Side-chain substitutions in a minibinder against a DUF5655 protein

The target is a DUF5655 domain-containing protein from Alphaproteobacteria, possibly one domain of it: MPDPSHLTERQAKWFQSVREGLERDTGRTLDQWADLARTCPETAHRARLAWMKATYGLGQNHASMVLNAAFPPTASWSKPDQLAGNLWSDPHTAQIFAVIRDYIESMPDVVIGQRKSFTAFSRNVQFAAARPLRSGGVLLSLALTPDDSTLLGVPGRESWSERLKGVTTVTRTEHLQPELTELLQQAWTRS

The starting minibinder has 63 residues: MEETAKEVLEEGIELFDAIPGFPEEIKKLAKYIKDNYAGKMTPDQAFSTWFYLYTEGVHSLDE

Folding the sequences together gives this model.
Amino acid sequence: MPDPSHLTERQAKWFQSVREGLERDTGRTLDQWADLARTCPETAHRARLAWMKATYGLGQNHASMVLNAAFPPTASWSKPDQLAGNLWSDPHTAQIFAVIRDYIESMPDVVIGQRKSFTAFSRNVQFAAARPLRSGGVLLSLALTPDDSTLLGVPGRESWSERLKGVTTVTRTEHLQPELTELLQQAWTRS
Amino acid sequence: MEETAKEVLEEGIELFDAIPGFPEEIKKLAKYIKDNYAGKMTPDQAFSTWFYLYTEGVHSLDE
Repeated sequence: MPDPSHLTERQAKWFQSVREGLERDTGRTLDQWADLARTCPETAHRARLAWMKATYGLGQNHASMVLNAAFPPTASWSKPDQLAGNLWSDPHTAQIFAVIRDYIESMPDVVIGQRKSFTAFSRNVQFAAARPLRSGGVLLSLALTPDDSTLLGVPGRESWSERLKGVTTVTRTEHLQPELTELLQQAWTRS
Repeated sequence: MEETAKEVLEEGIELFDAIPGFPEEIKKLAKYIKDNYAGKMTPDQAFSTWFYLYTEGVHSLDE
């Protein structure tokens, strides 16, 4: 639940209605639900949400409310710059990423979505994401498929959007050639 | 006073602006939904969408 001091009256009434519906429909209080949710073996919020829905059959609003009560958001969020600095700490991969980032940001209306394990780029929706590889390159995924180019492979399991269905590895700054920049433009156009 | 999906999303975005470090990409998505989809939503759907985006925002930086 958001900080009550920041809620409008309409927002507060809506949250009260969600809570009352949860407790009425299930016969458990929010606190009892929070105790159950703390038995979840998952640590990531999306995984916890899926676990609550699968284990108890809760709808999304109810499950989200329960998880916010069980695992309140902390006030000590890392700033995006700190997350980016930690993620791109290797100078070699950081240099490759910087060239990719600078090109992507030259396109209009791009916003960075910085996470702990990847950097994502959105226009209206996410169209690209990147993370370092231990081998010293950059894994770059685009909102395209391997059918769009022979440069793109099938992605493995990743933390970013499922829209990003075409992946390539960039191991040198010189790999940012017209073939790849054209794919970045195509992914941007489709977002 | 009329409650519309657009007004619900506008108030929700104001809450995002009040949260230090709230992800800019989620604010942008919320504005995009407000400008392009609010006319096709009930107020309850707008609240549900806003709450989903809120939980993504406050939890996503830890992931």

The binder's third helix lays Phe47, Trp50 and Phe51 against a helical target surface that includes Gln11, Trp14, Phe15 and Met65, then continues toward the target's His45, Arg46 and Pro73. Its first helix meets the target's N-terminal region. All structures and outcomes here are computed, and none has experimental support. Each candidate is made from, and compared with, the best design so far, called the parent sequence.

Candidate 1. With Glu11 to Tyr, Phe51 to Gln and Tyr52 to His, predicted target engagement is greatly reduced. In the parent sequence, Glu11 bonds to the target's Thr8 and Arg10, Phe51 rests against its Trp14, Phe15 and Met65, and Tyr52 meets its Gln60. The candidate cannot be placed reliably, so its contacts are unknown. Putting a polar amide in that largely hydrophobic patch is one plausible cost.

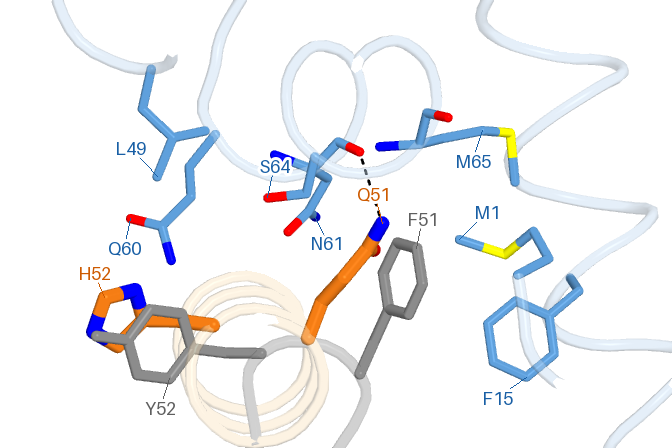
Phe51 to Gln and Tyr52 to His near target Phe15, Gln60 and Met65, with old side chains gray, new ones orange and target residues blue. Each close-up shows one of several predicted models, with close polar atoms joined by dashes; the discussion ignores those that don't recur across predictions.

Candidate 2. The predicted consequence of Glu11 to Asn, Glu25 to Asp and Glu63 to Ile is a large loss in complex formation. Again, no dependable placement emerges. Asn11 lacks the charge that pairs Glu11 with the target's Arg10, and Asp25 has less reach toward its Arg115. Glu63 bonds to the backbone of target His45, and isoleucine has no polar side chain to offer. Any of these may contribute.

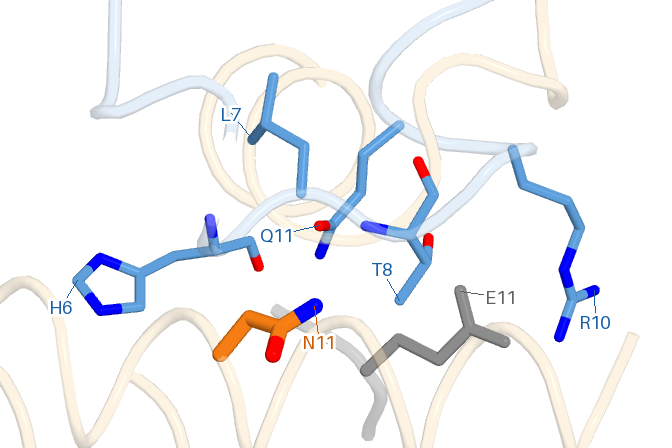
Glu11 to Asn, laid onto the earlier pose, near target Thr8, Arg10 and Gln11.

Candidate 3. If Glu14 to Gln, Ser48 to Gly and Thr55 to Ser are introduced, the predicted verdict is improvement. Glu14 has no steady partner, whereas Gln14 lies against the target's Arg115 and Phe118. Gly48 gives up a hydrogen bond to target Asn61, but Ser55 turns glancing contacts into packing on target His45 and a hydrogen bond to Asn68. The binder shifts: its Glu11 releases target Thr8's hydrogen bond and Arg10's salt bridge, its Glu7 trades Arg10 for Arg163, and its Lys6 pairs with Glu162. Smaller side chains on the third helix may permit this seating, though no substitution is tested alone. All three enter the parent sequence.

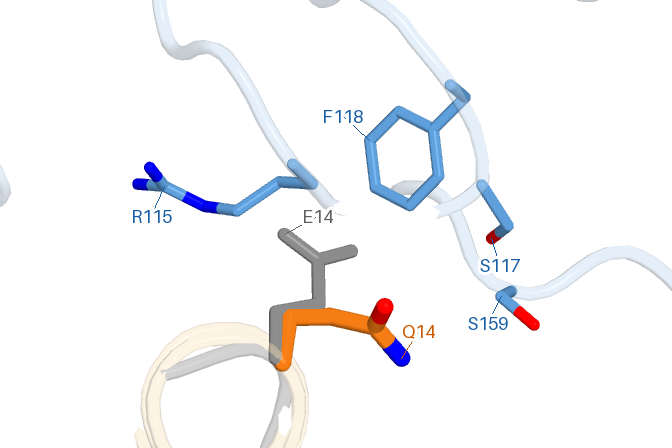
Glu14 to Gln near target Arg115 and Phe118, with the old binder laid onto the new pose.

Candidate 4. If we introduce Glu3 to Gln and Leu15 to Gln, we see tighter predicted binding. Position 3, in the opening loop, moves from the target's Val125 to its Arg10. Leu15 only packs on target His6 and Trp77, whereas Gln15 keeps Trp77 and hydrogen-bonds to the His6 backbone and to target Gln11. An amide can both donate and accept hydrogen bonds, which appears to suit this partly polar spot. The binder's Gln14 also gains a hydrogen bond to target Arg115. Both substitutions are carried forward.

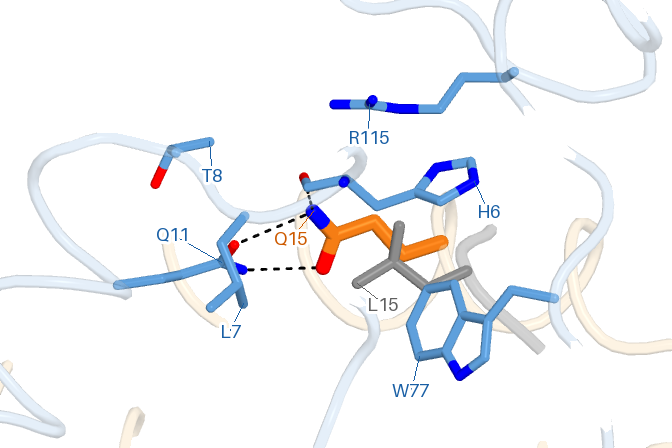
Leu15 to Gln near target His6, Gln11 and Trp77.

Candidate 5. The predicted effect of Glu10 to Gln and Glu56 to Leu on binding is strongly negative. Gln10 relieves a close approach of like charges with the target's Glu162, but loses the hydrogen bonds to Ser161 and the Glu162 backbone. Leu56 still touches target Arg46, without the salt bridge. The binder moves, and its Lys6 and Glu7 lose their charged partners. Removing the repulsion apparently does not repay these losses, and the parent sequence stays.

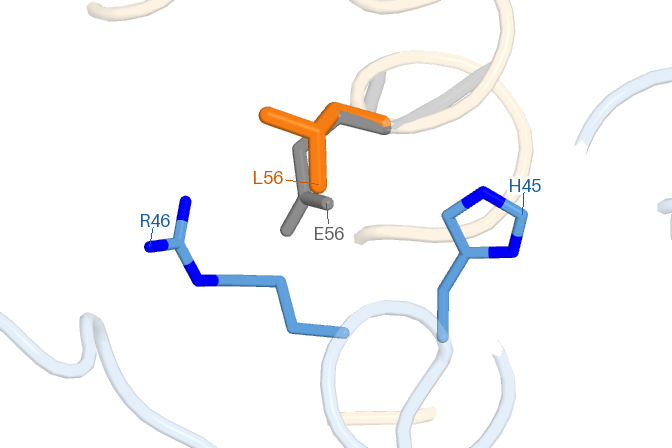
Glu56 to Leu near target His45 and Arg46, with the old binder laid onto the new pose.

Candidate 6. With Glu7 to Asp, Ala18 to Leu and Asp44 to Phe, modelled engagement falls far below that of the parent sequence. The shorter Asp7 loses the salt bridge to target Arg163. Ala18 sits against target Trp77 and shares a backbone hydrogen bond with Ser78, while Leu18 ends up on Arg115 in a shifted complex, perhaps for lack of room. Phe44 adds packing on target Trp14 and Val18, which does not rescue the combination.

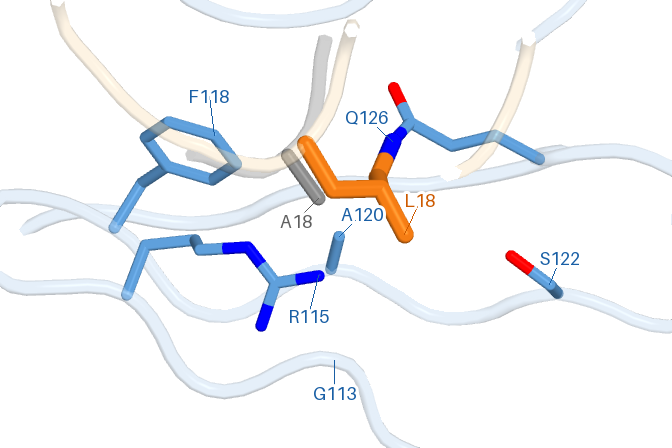
Ala18 to Leu near target Arg115 and Phe118, with the old binder laid onto the new pose.

Candidate 7. For Ile19 to Ala, Phe47 to His and His59 to Leu, the computed consequence is a large loss. Ala19 still reaches the target's Trp77. Phe47 spans target Arg10, Gln11 and Trp14, but the smaller, more polar His47 retains only Trp14. Leu59 stays against target His45 and Pro73, yet loses Phe71 and cannot hydrogen-bond to Asn68. Weaker anchoring of the third helix may explain why the binder shifts.

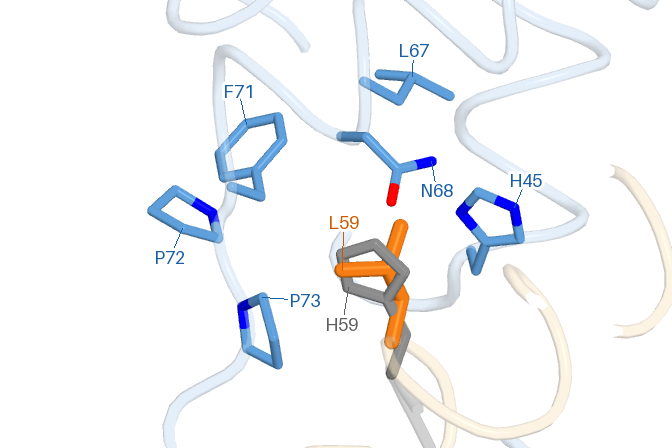
His59 to Leu near target His45, Asn68 and Pro73, with the old binder laid onto the new pose.

Candidate 8. If Glu11 to Lys, Gln14 to Glu and Glu63 to Leu are introduced, the predicted verdict is impairment. Lys11 touches target Thr8, as Glu11 does. Restoring Glu14 forfeits the contacts with target Arg115 and Phe118, so an acid beside an arginine does not guarantee a salt bridge. Leu63 exchanges the hydrogen bond to target His45 for contacts with Ser117 and Phe118. The binder repositions, and its first helix loses its bonds to target Ser161, Glu162 and Arg163.

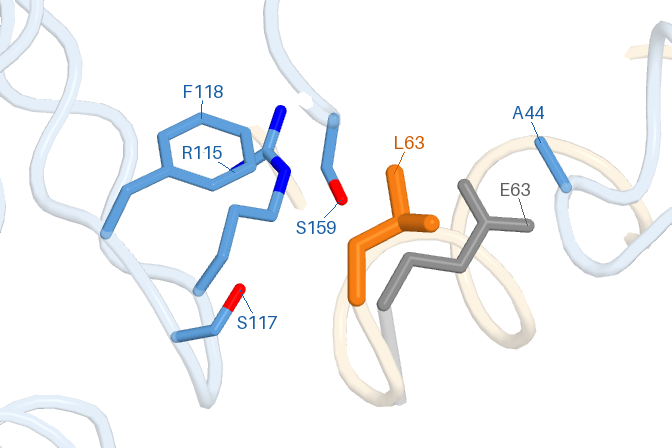
Glu63 to Leu near target Ala44, Ser117 and Phe118, with the old binder laid onto the new pose.

Candidate 9. If we introduce Glu11 to Tyr and Leu61 to Tyr, we see much looser predicted binding. Tyr11 keeps the contact with target Thr8. Leu61 only grazes target Ala75, whereas Tyr61 reaches Ser78 and Leu83. This extra packing comes with a displaced binder that again lets go of target Ser161, Glu162 and Arg163, probably a poor trade.

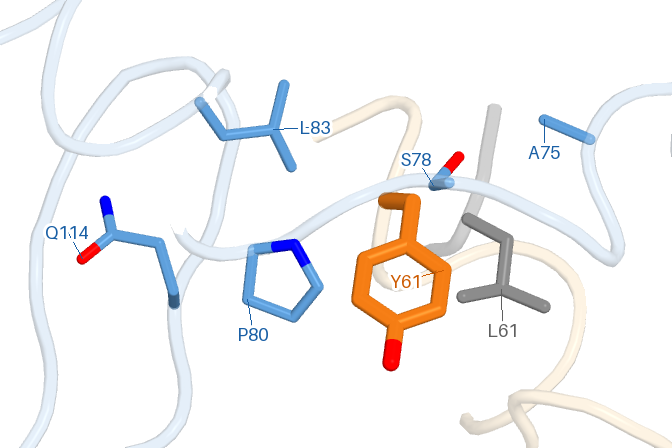
Leu61 to Tyr near target Ala75, Ser78 and Leu83, with the old binder laid onto the new pose.

Candidate 10. The expected effect of Pro20 to Leu, Phe47 to Tyr and Asp62 to Ser on binding is negative. Leu20 has the backbone NH that proline lacks, and gains a backbone hydrogen bond and packing with target Ser76. Tyr47 keeps the partners of Phe47. Ser62 still bonds to target Thr74, but loses the packing and the bond to its backbone. The binder's Gln14 also loses its hydrogen bond to target Arg115, and its Gln15 leaves Trp77. These small losses may add up.

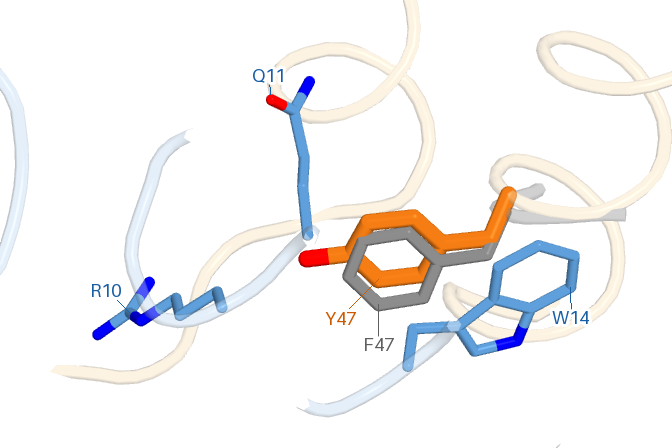
Phe47 to Tyr near target Arg10, Gln11 and Trp14.

Candidate 11. With the binder's Met1 to Phe and Ile19 to Asp, predicted engagement is sharply reduced. Met1 rests on target Val125, while Phe1 merely brushes Arg10. Ile19 lies against target Trp77, but Asp19 hardly reaches it, consistent with a short, charged side chain being a poor partner for an indole face. The binder's Glu10 also detaches from target Ser161 and Glu162.

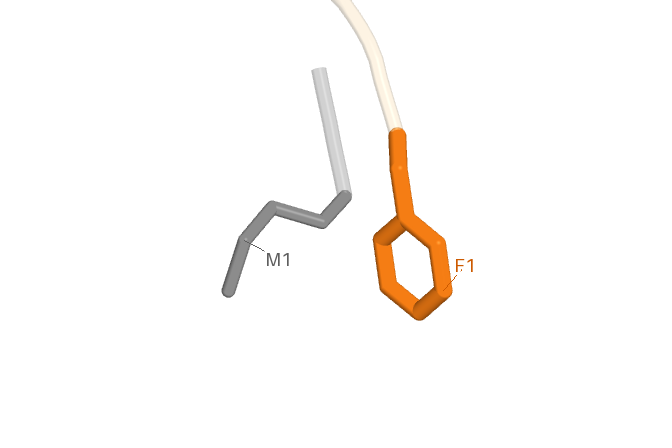
Binder Met1 to Phe, with the old binder laid onto the new pose and no target residue close enough to draw.

Candidate 12. Glu2 to Tyr, Glu11 to His and Tyr52 to Ser bring a large predicted loss in complex formation. Position 2 stays peripheral, and His11 keeps the contact with target Thr8. The clearest local change is on the third helix, where Tyr52 covers target Leu49 and Gln60 but Ser52 only skims Gln60. Losing the ring may help unseat the binder, whose Lys6 and Glu7 salt bridges break.

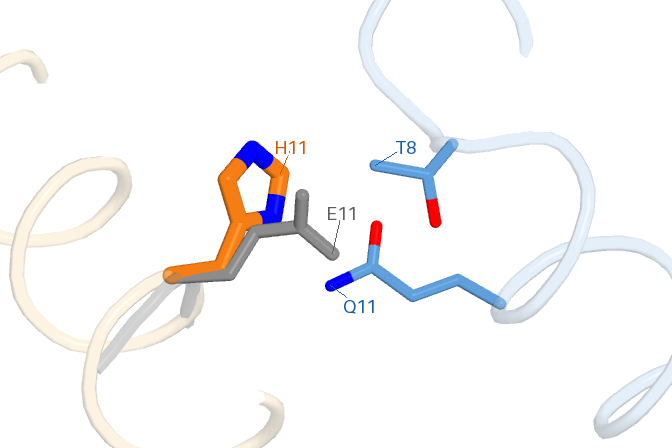
Glu11 to His near target Thr8 and Gln11, with the old binder laid onto the new pose.

Candidate 13. If Asp44 to Glu, Phe47 to Glu and Phe51 to Met are introduced, the predicted verdict is severe impairment. Position 44 remains at the fringe of target Trp14. Glu47 gains a salt bridge to target Arg10 and keeps Trp14, but leaves Gln11. Met51 keeps much of the hydrophobic patch while losing target Met1 and Asn68. The binder shifts, and the result suggests that new charge pairs cannot replace the broad, rigid rings.

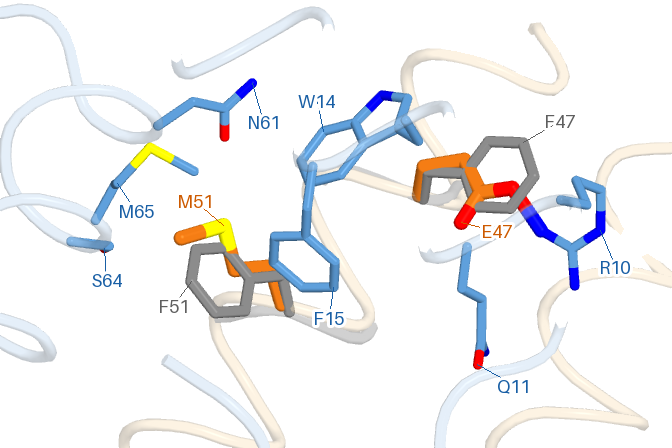
Phe47 to Glu and Phe51 to Met near target Arg10, Trp14 and Met65, with the old binder laid onto the new pose.

Candidate 14. If we introduce Glu11 to Tyr and Phe47 to Ile, we see far looser modelled binding. Tyr11 loses target Thr8 and finds no steady partner. In the shifted complex, Ile47 meets target Asn61 instead of Arg10, Gln11 and Trp14. Hydrophobicity alone seems insufficient here, though Tyr11, which also appears in candidates 1 and 9, may share the blame.

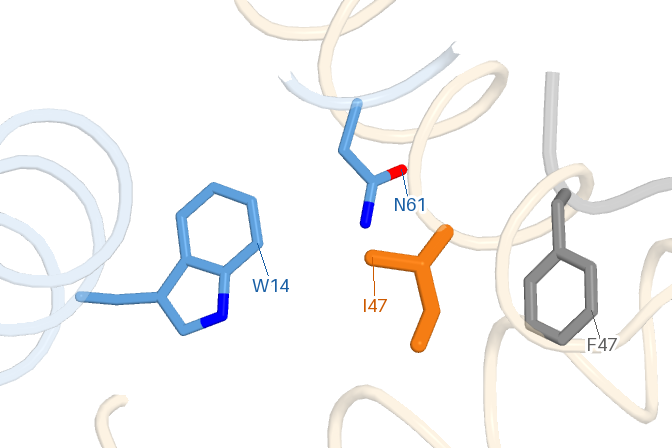
Phe47 to Ile near target Trp14 and Asn61, with the old binder laid onto the new pose.

Candidate 15. The predicted effect of Glu2 to Lys, Lys34 to Met and Val58 to Ala on binding is strongly negative. Lys2 loses what little contact Glu2 has. Met34, on the second helix, cannot keep the salt bridge to target Glu162. Ala58 retains target Pro73 and exchanges Ala75 for Trp77. As the binder moves, its Lys6, Glu7 and Glu10 lose their bonds too, so Lys34 may help secure a shared polar network.

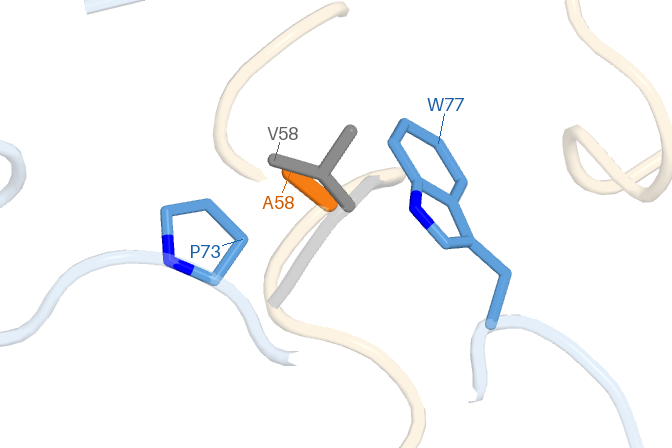
Val58 to Ala near target Pro73 and Trp77, with the old binder laid onto the new pose.

The best design overall is candidate 4, which carries Glu3 to Gln, Glu14 to Gln, Leu15 to Gln, Ser48 to Gly and Thr55 to Ser. It is predicted to bind far better than the start, with a confidently modelled interface: MEQTAKEVLEEGIQQFDAIPGFPEEIKKLAKYIKDNYAGKMTPDQAFGTWFYLYSEGVHSLDE

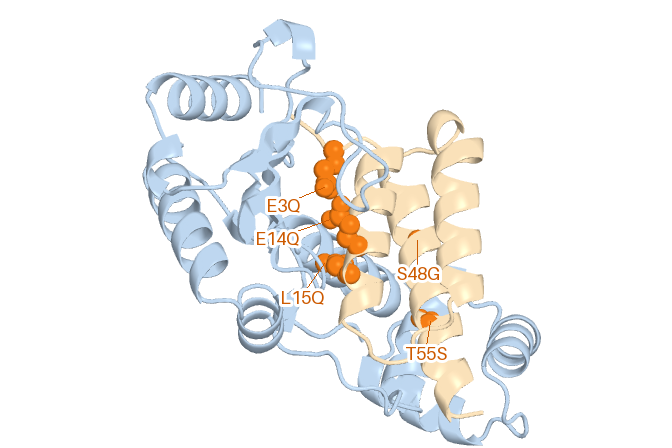
The final complex, with the target pale blue, the binder pale orange and side chains that differ from the start as orange spheres.

What does this target want? Since substitutions always come in groups, each preference is an inference. On the third helix, the predictions favor aromatic rings: Phe47, Trp50 and Phe51 over the target's Gln11, Trp14, Phe15 and Met65, and Tyr52 against its Leu49 and Gln60. They favor a small Gly48, Ser55 and His59 bonding to target Asn68, and acids at 56 and 62 for target Arg46 and Thr74.

Along and just beyond the first helix, they favor neutral amides at 14 and 15, a small Ala18 and a hydrophobic Ile19 against target Trp77. The binder's Lys6, Glu7, Glu10 and Lys34 supply charges and hydrogen bonds for the target's Ser161, Glu162 and Arg163.

The predictions argue against removing the central rings, shortening or neutralizing those charged side chains, and adding bulk that wins a peripheral contact while moving the binder. Glu11 is also safest kept: every candidate that replaces it fares worse, although its own contacts do not explain why.